User: How can a small protein grip a site where aromatic and aliphatic side chains mix with polar groups? The target is an alphaproteobacterial pyridoxamine 5'-phosphate oxidase-related FMN-binding protein.

Target: MPATLSPDVIALLDSAATIKVLATVDANGAPDAVEKPSLHHGGDGTIHVLEFLETSAANRNLTHTIWYGGSVSVALHGADGHRVQIKGRPVKLHITGPLFQSHYVRSRETLGDVDLAGVWVIEPDEVIDERFEKVRAREDAAHPDFIHLDRIAV

Starting 67-residue minibinder: GISFSEFVPFRELKRYLQDPEVLRRFLAWRLGDDDVSGEGFTAEQVIDKLERILDLEDEDEIYVPLR

Folding the sequences together gives this model.
């Protein structure tokens, strides 16, 4: 079931100051994690990412993942310390059409002699606030009975 | 054997994929040799995936570099 990206997560995803990592797995389950600065909100609640290298591990893994209905993860680390994980599924690859051509032209205008290979569309399924104090608060609320070492020292 | 060392209209690719050997070679190329054996994708399933994933129409040309 798709998850909704809140305005603050969209702002985090769209910021050039955010470190943005795409995590994928290959056909054997081996993980790959690579920075993809082009990760951004697609305007419709999806996540888009530009791929410039047809043979990259990310592109090969996304291709296998979309064919078998698998999942990927996007990790975001904001300049202010926000940490978000977005788990989702690749659902589309644009290699033609208006969206692709818009990014193709823009990429050549801004990056020079590059040829966009495609635009991947990822549908978010889960959004997780990964800041330590948030994760700790969730654990404390769910498990108030956990024993910490300072409680049993004596 | 069919060779796809060039751009192919999607309408023609759909026709070629009806041949089981062409289907097998296409999947081997698309998904890697190890992933296609025993997978059981039919031509219709492959065509549906291509249409849904890539938004292809019959007149669209797609490059298929088969060996």
């Amino acid at each position: 079931m798709p998850a909704t990206l809140s305005p603050d997560v969209i702002a985090l995803l769209d910021s050039a100051a955010t470190i943005k990592v795409l995590a994928t797995v290959d056909a054997n389950g081996a993980p790959d994690a690579v920075e993809k600065p082009s990760l951004h909100h697609g305007g419709d609640g999806t996540i888009h990412v530009l791929e410039f290298l047809e043979t990259s591990a990310a592109n090969r893994n996304l291709t296998h993942t979309i064919w078998y209905g698998g999942s990927v993860s996007v990790a975001l680390h904001g300049a202010d310390g926000h940490r978000v994980q977005i788990k989702g599924r690749p659902v589309k690859l644009h290699i033609t059409g208006p969206l692709f051509q818009s990014h193709y032209v823009r990429s050549r205008e801004t990056l020079g002699d590059v040829d966009l290979a495609g635009v991947w569309v990822i549908e978010p399924d889960e959004v997780i606030d990964e800041r330590f104090e948030k994760v700790r608060a969730r654990e404390d609320a769910a498990h108030p009975d956990f024993i910490h070492l300072d409680r049993i020292a004596v | 054997g069919i060779s796809f060392s060039e751009f192919v209209p999607f309408r023609e690719l759909k026709r070629y994929l009806q041949d089981p050997e062409v289907l097998r070679r296409f999947l081997a190329w698309r998904l890697g040799d190890d992933d296609v054996s025993g997978e059981g994708f039919t031509a219709e399933q492959v065509i549906d995936k291509l249409e849904r994933i890539l938004d292809l129409e019959d007149e669209d040309e797609i490059y298929v570099p088969l060996r």

Reply: It must cover greasy surface without stranding polar groups away from water. Every structure and outcome here is computed, from comparing predicted interfaces, and none is measured.

User: How does D35W+K49Y+D55Q change affinity?

Reply: It probably lowers it. In the starting binder, Lys49 hydrogen-bonds to the target's Trp67 backbone, Asp55 forms a salt bridge with target Lys92, and Asp35 grazes target Tyr68. The variant cannot be placed reliably, perhaps because those polar links suffer.

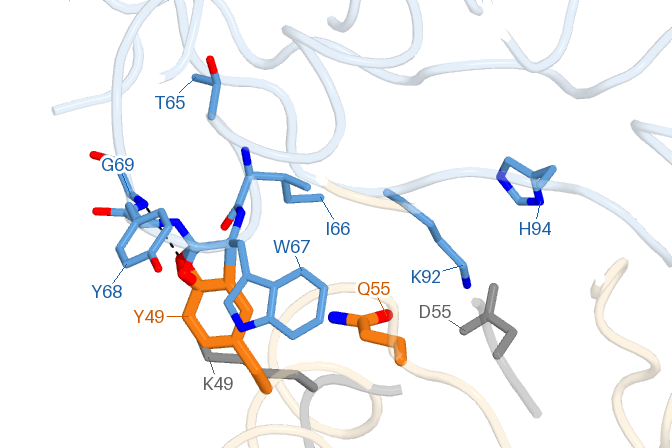
K49Y+D55Q near target Trp67 and Lys92, with old side chains gray, new ones orange and target residues blue. Dashes in these pictures mark polar contacts in a single prediction; some don't hold up in repeat predictions, and the text doesn't count them.

User: After L31H+F41W+D55H, does binding go down?

Reply: Yes, it is predicted to fall. Binder Leu31 and Phe41 originally cover target Trp67 and Tyr68, but no dependable pose emerges now. Added polarity, extra bulk or loss of the acidic Asp55 could each contribute.

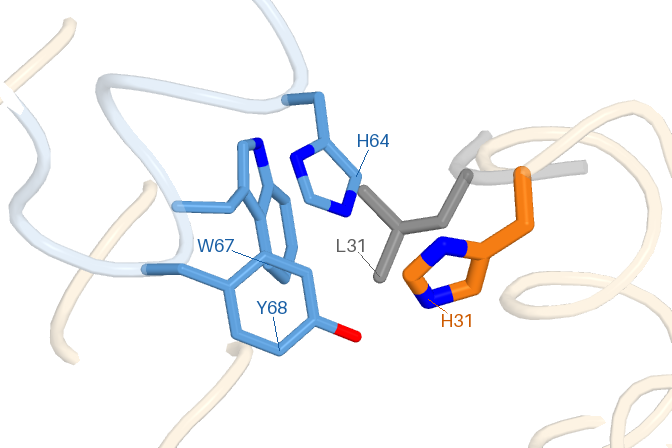
L31H, laid onto the earlier pose, beside target His64, Trp67 and Tyr68.

User: Is the F41E variant a weaker or stronger partner?

Reply: Stronger, the prediction suggests. The binder's loop phenylalanine lies against target Trp67 and Tyr68; glutamate gives up Tyr68 but keeps Trp67 and hydrogen-bonds to it, which may explain the gain. Binder Leu50 also meets that tryptophan as Arg30 leaves it. This becomes the running best.

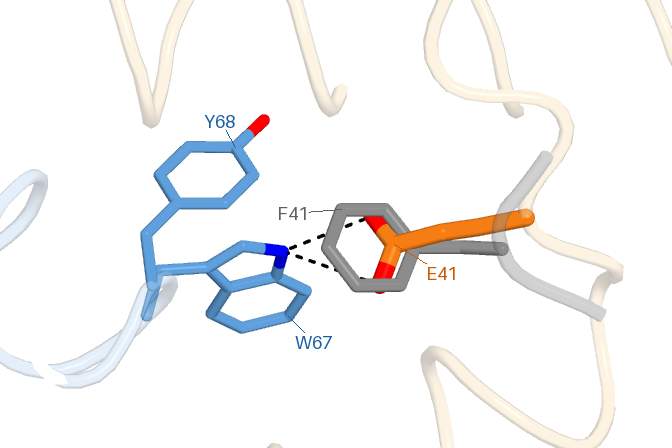
F41E beside target Trp67 and Tyr68.

User: If we add L54D, should we expect improvement?

Reply: No, expect a large decline. Leu54, in the binder's third helix, rests against target Leu93 and Ile95. Aspartate leaves no trustworthy pose, plausibly because burying a charge there is costly.

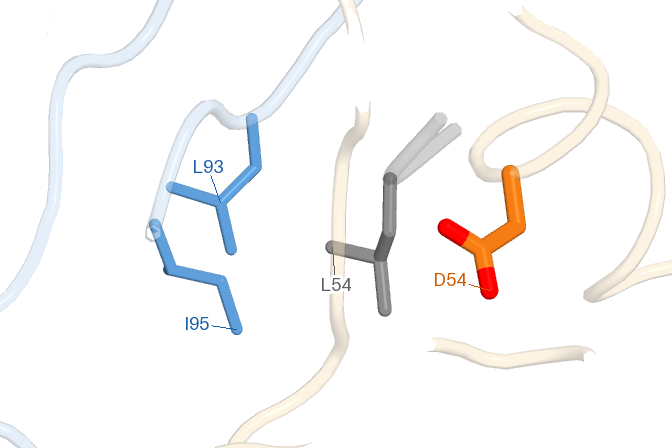
L54D beside target Leu93 and Ile95.

User: Might L31R bind more poorly?

Reply: Yes, poorer binding is expected. Leu31, in the binder's second helix, touches target Thr63, Trp67 and Tyr68. With arginine the placement is uncertain; a long, charged side chain may suit those rings less well.

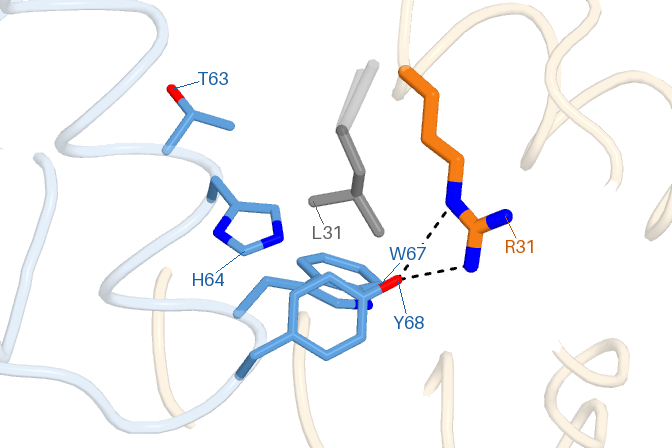
L31R among target Thr63, His64, Trp67 and Tyr68.

User: Is I53A enhancing, neutral or detrimental?

Reply: Strongly detrimental, as modelled. Binder Ile53 nestles against target Ile66 and Trp67 and shares a backbone hydrogen bond with target Leu93. Alanine could still make that bond yet yields no reliable complex, suggesting the hydrophobic bulk matters.

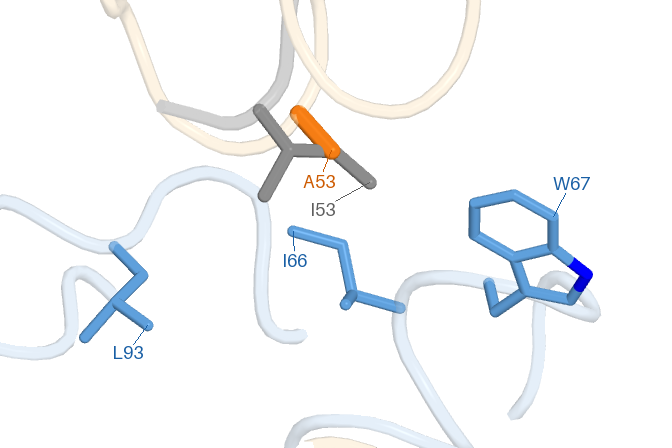
I53A beside target Ile66, Trp67 and Leu93.

User: What does E39D+K49R do to affinity?

Reply: It probably reduces it. Binder Arg49 keeps lysine's contact and backbone bond with target Trp67, and loop position 39 has no steady contact either way. However, binder Glu41 and Asp55 lose their close fit against target Trp67 and Lys92, respectively, a possible cause.

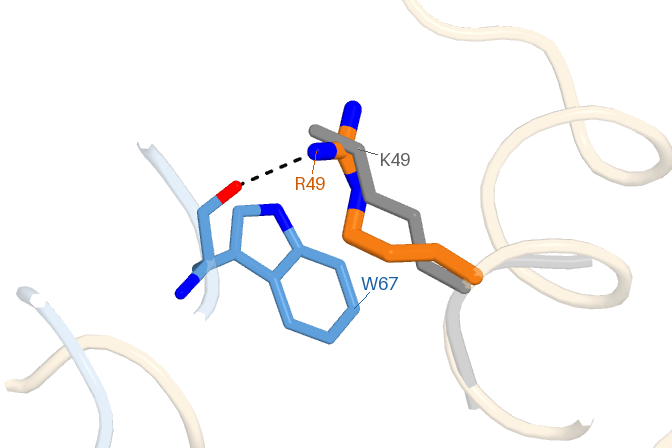
K49R beside target Trp67.

User: Does binding drop after F7Y+R15K+R30Y?

Reply: No, it is predicted to rise greatly. In the binder's second helix, Arg30 only skims target Thr63 and Leu93, whereas Tyr30 settles against Thr63 and Trp67. Binder positions 7 and 15 make no lasting contact, so the ring at 30 is the likely contributor, though this trial does not isolate it. All three replacements join the running best.

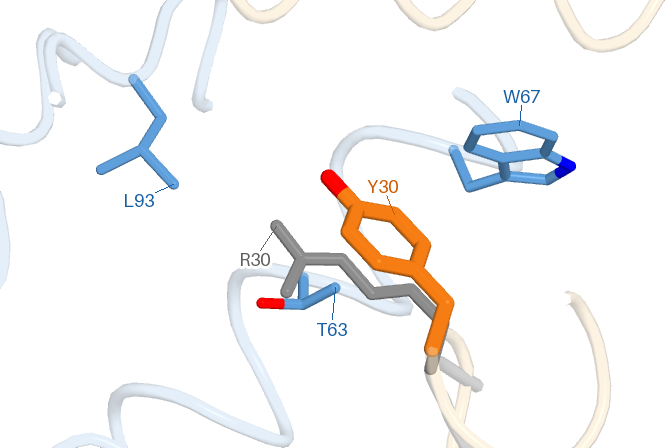
R30Y near target Thr63, Trp67 and Leu93.

User: Is E41K+I53M a weaker or stronger partner?

Reply: Much weaker, by prediction, and without a credible pose. Lysine cannot accept a hydrogen bond as binder Glu41 may from target Trp67, and flexible methionine might fit target Ile66 and Trp67 less snugly than branched Ile53.

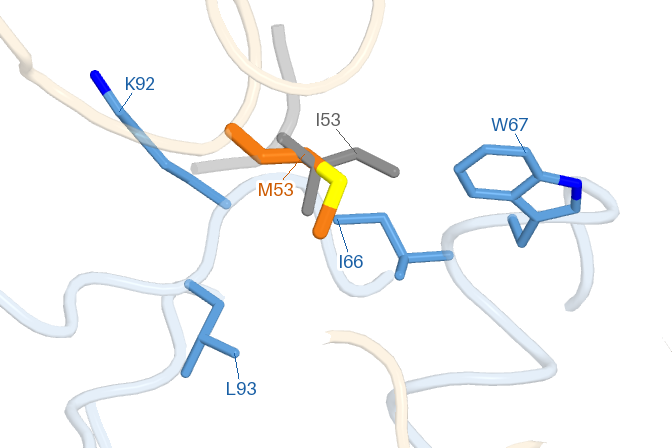
I53M near target Ile66, Trp67, Lys92 and Leu93.

User: Should we expect V46Y to improve the binder?

Reply: No, expect a steep decline. Val46, in the binder's third helix, sits against target Trp67. Tyrosine gives no convincing arrangement, possibly because it overfills the space.

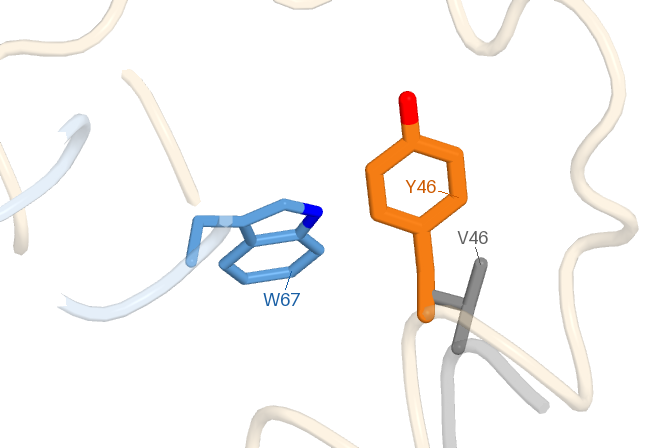
V46Y beside target Trp67.

User: Might Y30Q+S37D+D60Y bind more poorly?

Reply: Yes, far poorer binding is expected. Binder Gln30 loses tyrosine's hold on target Thr63 and Trp67, while loop positions 37 and 60 lose faint contacts with target Tyr68 and Thr96. The missing ring is a plausible cause, though the effects are entangled.

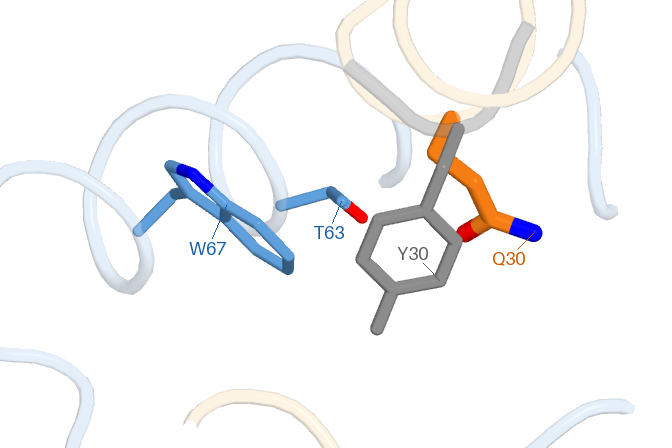
Y30Q near target Thr63 and Trp67.

User: How would you classify D60V?

Reply: About neutral in the prediction. Aspartate and valine at this binder loop position both merely brush target Thr96, so the charge seems to matter little. The running best keeps Asp60.

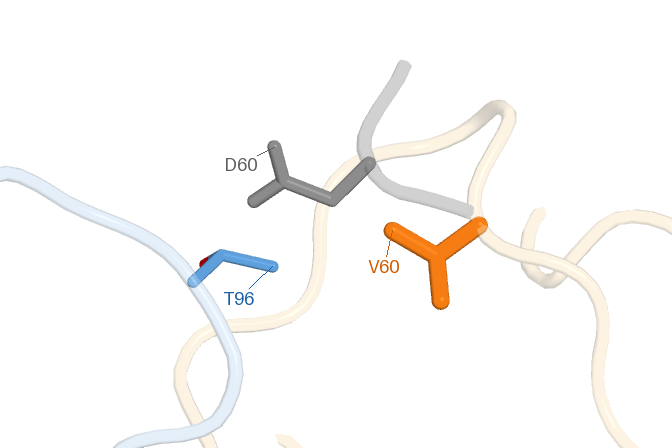
D60V near target Thr96.

User: How does E41F+R52Y+L54Y change affinity?

Reply: It probably lowers it sharply. Binder Phe41 regains target Tyr68 but forfeits the hydrogen bond to Trp67. Binder Tyr52 adds contact with target Lys92, and Tyr54 meets target Leu93 and Ile95 as leucine does. The lost bond or an awkward fit at 54 may outweigh the additions.

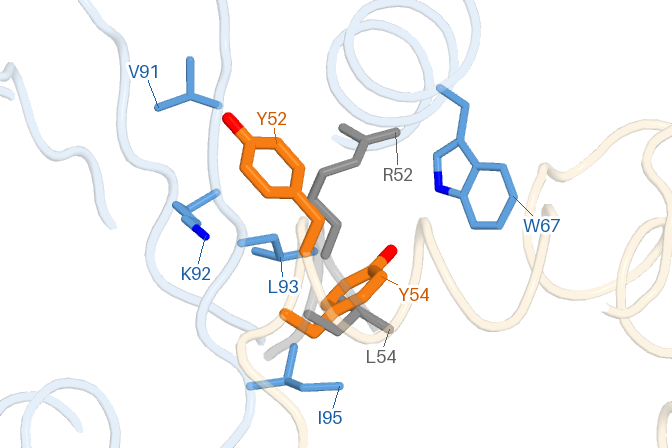
R52Y+L54Y near target Lys92, Leu93 and Ile95.

User: After F10L+R52Y, does binding go down?

Reply: No, predicted binding goes up. Tyr52, in the binder's third helix, keeps arginine's backbone hydrogen bond to target Lys92 and also leans against that residue. A neutral ring may suit lysine's long chain better than another positive charge. Binder position 10 has no steady target contact but could act indirectly. Both replacements enter the running best.

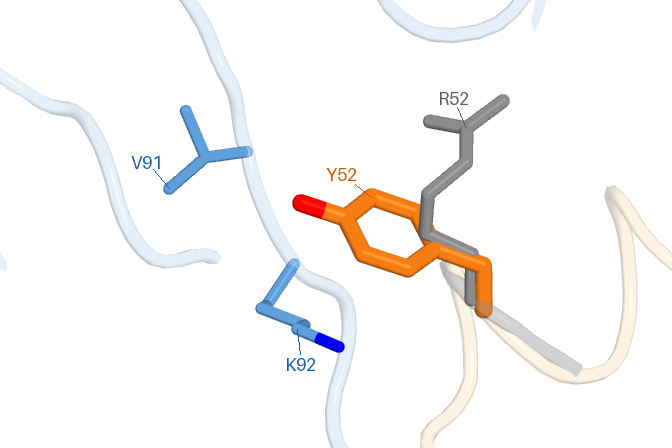
R52Y beside target Val91 and Lys92.

User: Is Y30F+E41D+L54T weaker or stronger?

Reply: Weaker, it appears from the model. Binder Phe30 retains target Thr63 and Trp67, while position 41 loses what is by now only a glancing touch on Trp67. Binder Thr54 keeps target Leu93 and gains a backbone bond to Lys92, but releases Ile95. New hydrogen bonds from binder Asp55 to target Leu93 and His94 apparently do not compensate.

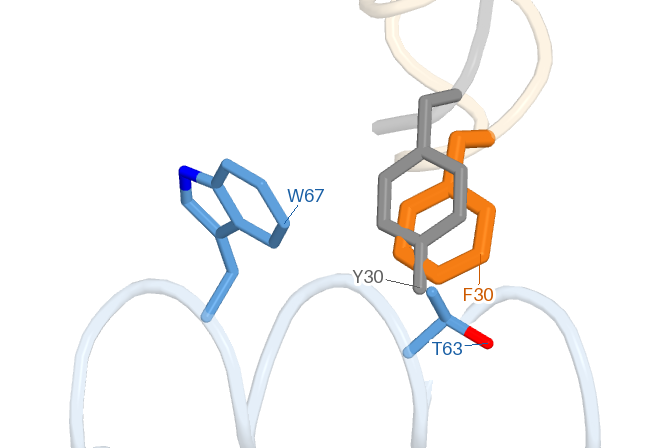
Y30F beside target Thr63 and Trp67.

User: With Y30N+D33N+Y52P, should we expect improvement?

Reply: No, expect a large decline. The binder shifts: position 30 leaves target Thr63 and Trp67 for Ile95, position 33 trades target Ala27 for a brush with Arg60, and Pro52 loses the bond to target Lys92. Binder Leu31 also loses target His64 and Tyr68, although binder Val36 reaches Trp67 and Asp55 pairs with Lys92. Losing two rings, or straining a helix with proline, could be responsible.

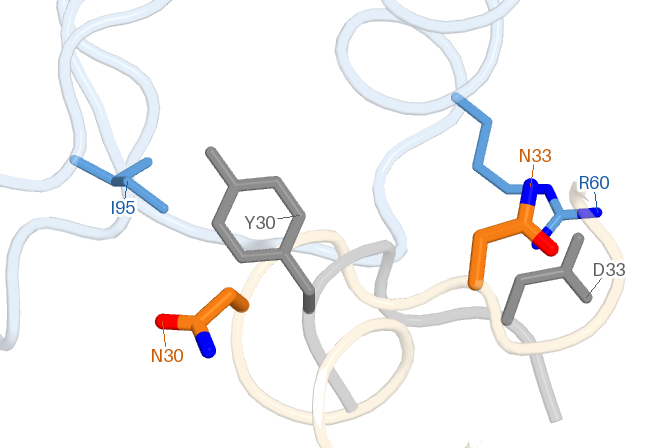
Y30N+D33N near target Arg60 and Ile95, with the old binder laid onto the new pose.

User: Might R25A+S37N bind more poorly?

Reply: Yes, much poorer binding is expected. The pose moves, yet neither binder position, helical 25 or loop 37, steadily touches the target before or after. The contacts do not explain this result.

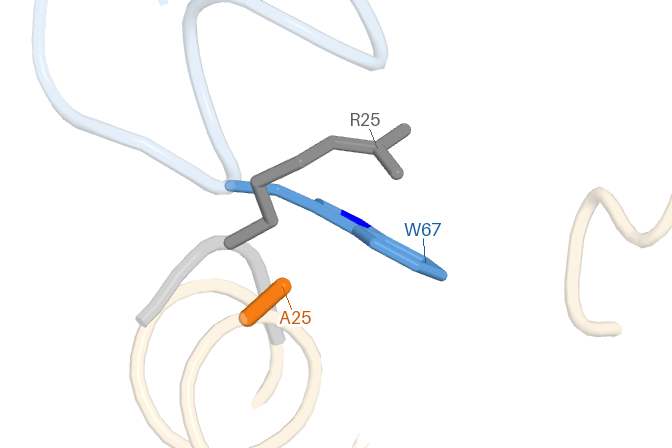
R25A with target Trp67, the old binder laid onto the new pose.

User: Which design is best overall?

Reply: The one carrying F7Y+F10L+R15K+R30Y+F41E+R52Y, predicted to bind far better than the start, with a confidently modelled interface.

Final sequence: GISFSEYVPLRELKKYLQDPEVLRRFLAWYLGDDDVSGEGETAEQVIDKLEYILDLEDEDEIYVPLR

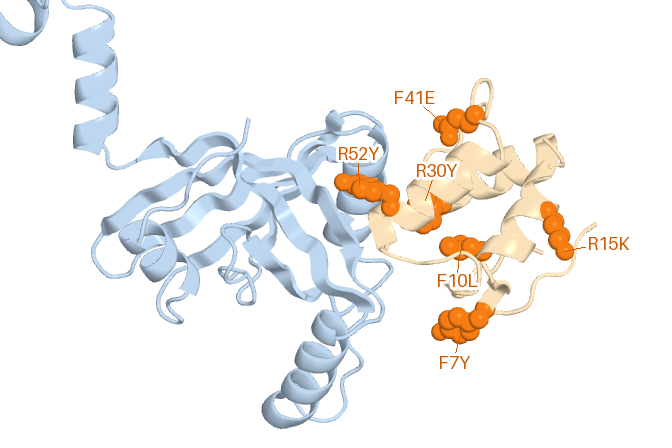
The final complex, with the target pale blue, the binder pale orange and side chains changed from the start as orange spheres.

User: What does this target want from a binder?

Reply: The predictions favor surrounding target Trp67 with largely hydrophobic surface, supplied by binder Leu27, Tyr30, Leu31, Val46, Lys49, Leu50 and Ile53. They prefer an aromatic ring at 30, leucine at 31, compact valine at 46 and isoleucine's bulk at 53. Nearby, binder Leu54 covers target Leu93 and Ile95, and Tyr52 lies against target Lys92. Hydrogen bonds involving backbone tie binder positions 49, 52 and 53 to the target. In the binder's loop, Asp33 meets target Ala27, and glutamate is favored over phenylalanine at 41, though its final contact is faint.

They disfavor charge at binder positions 31 and 54, a large ring at 46 and trimming 53. The preferences at 30 and 52 are less certain, since they rest on combined replacements.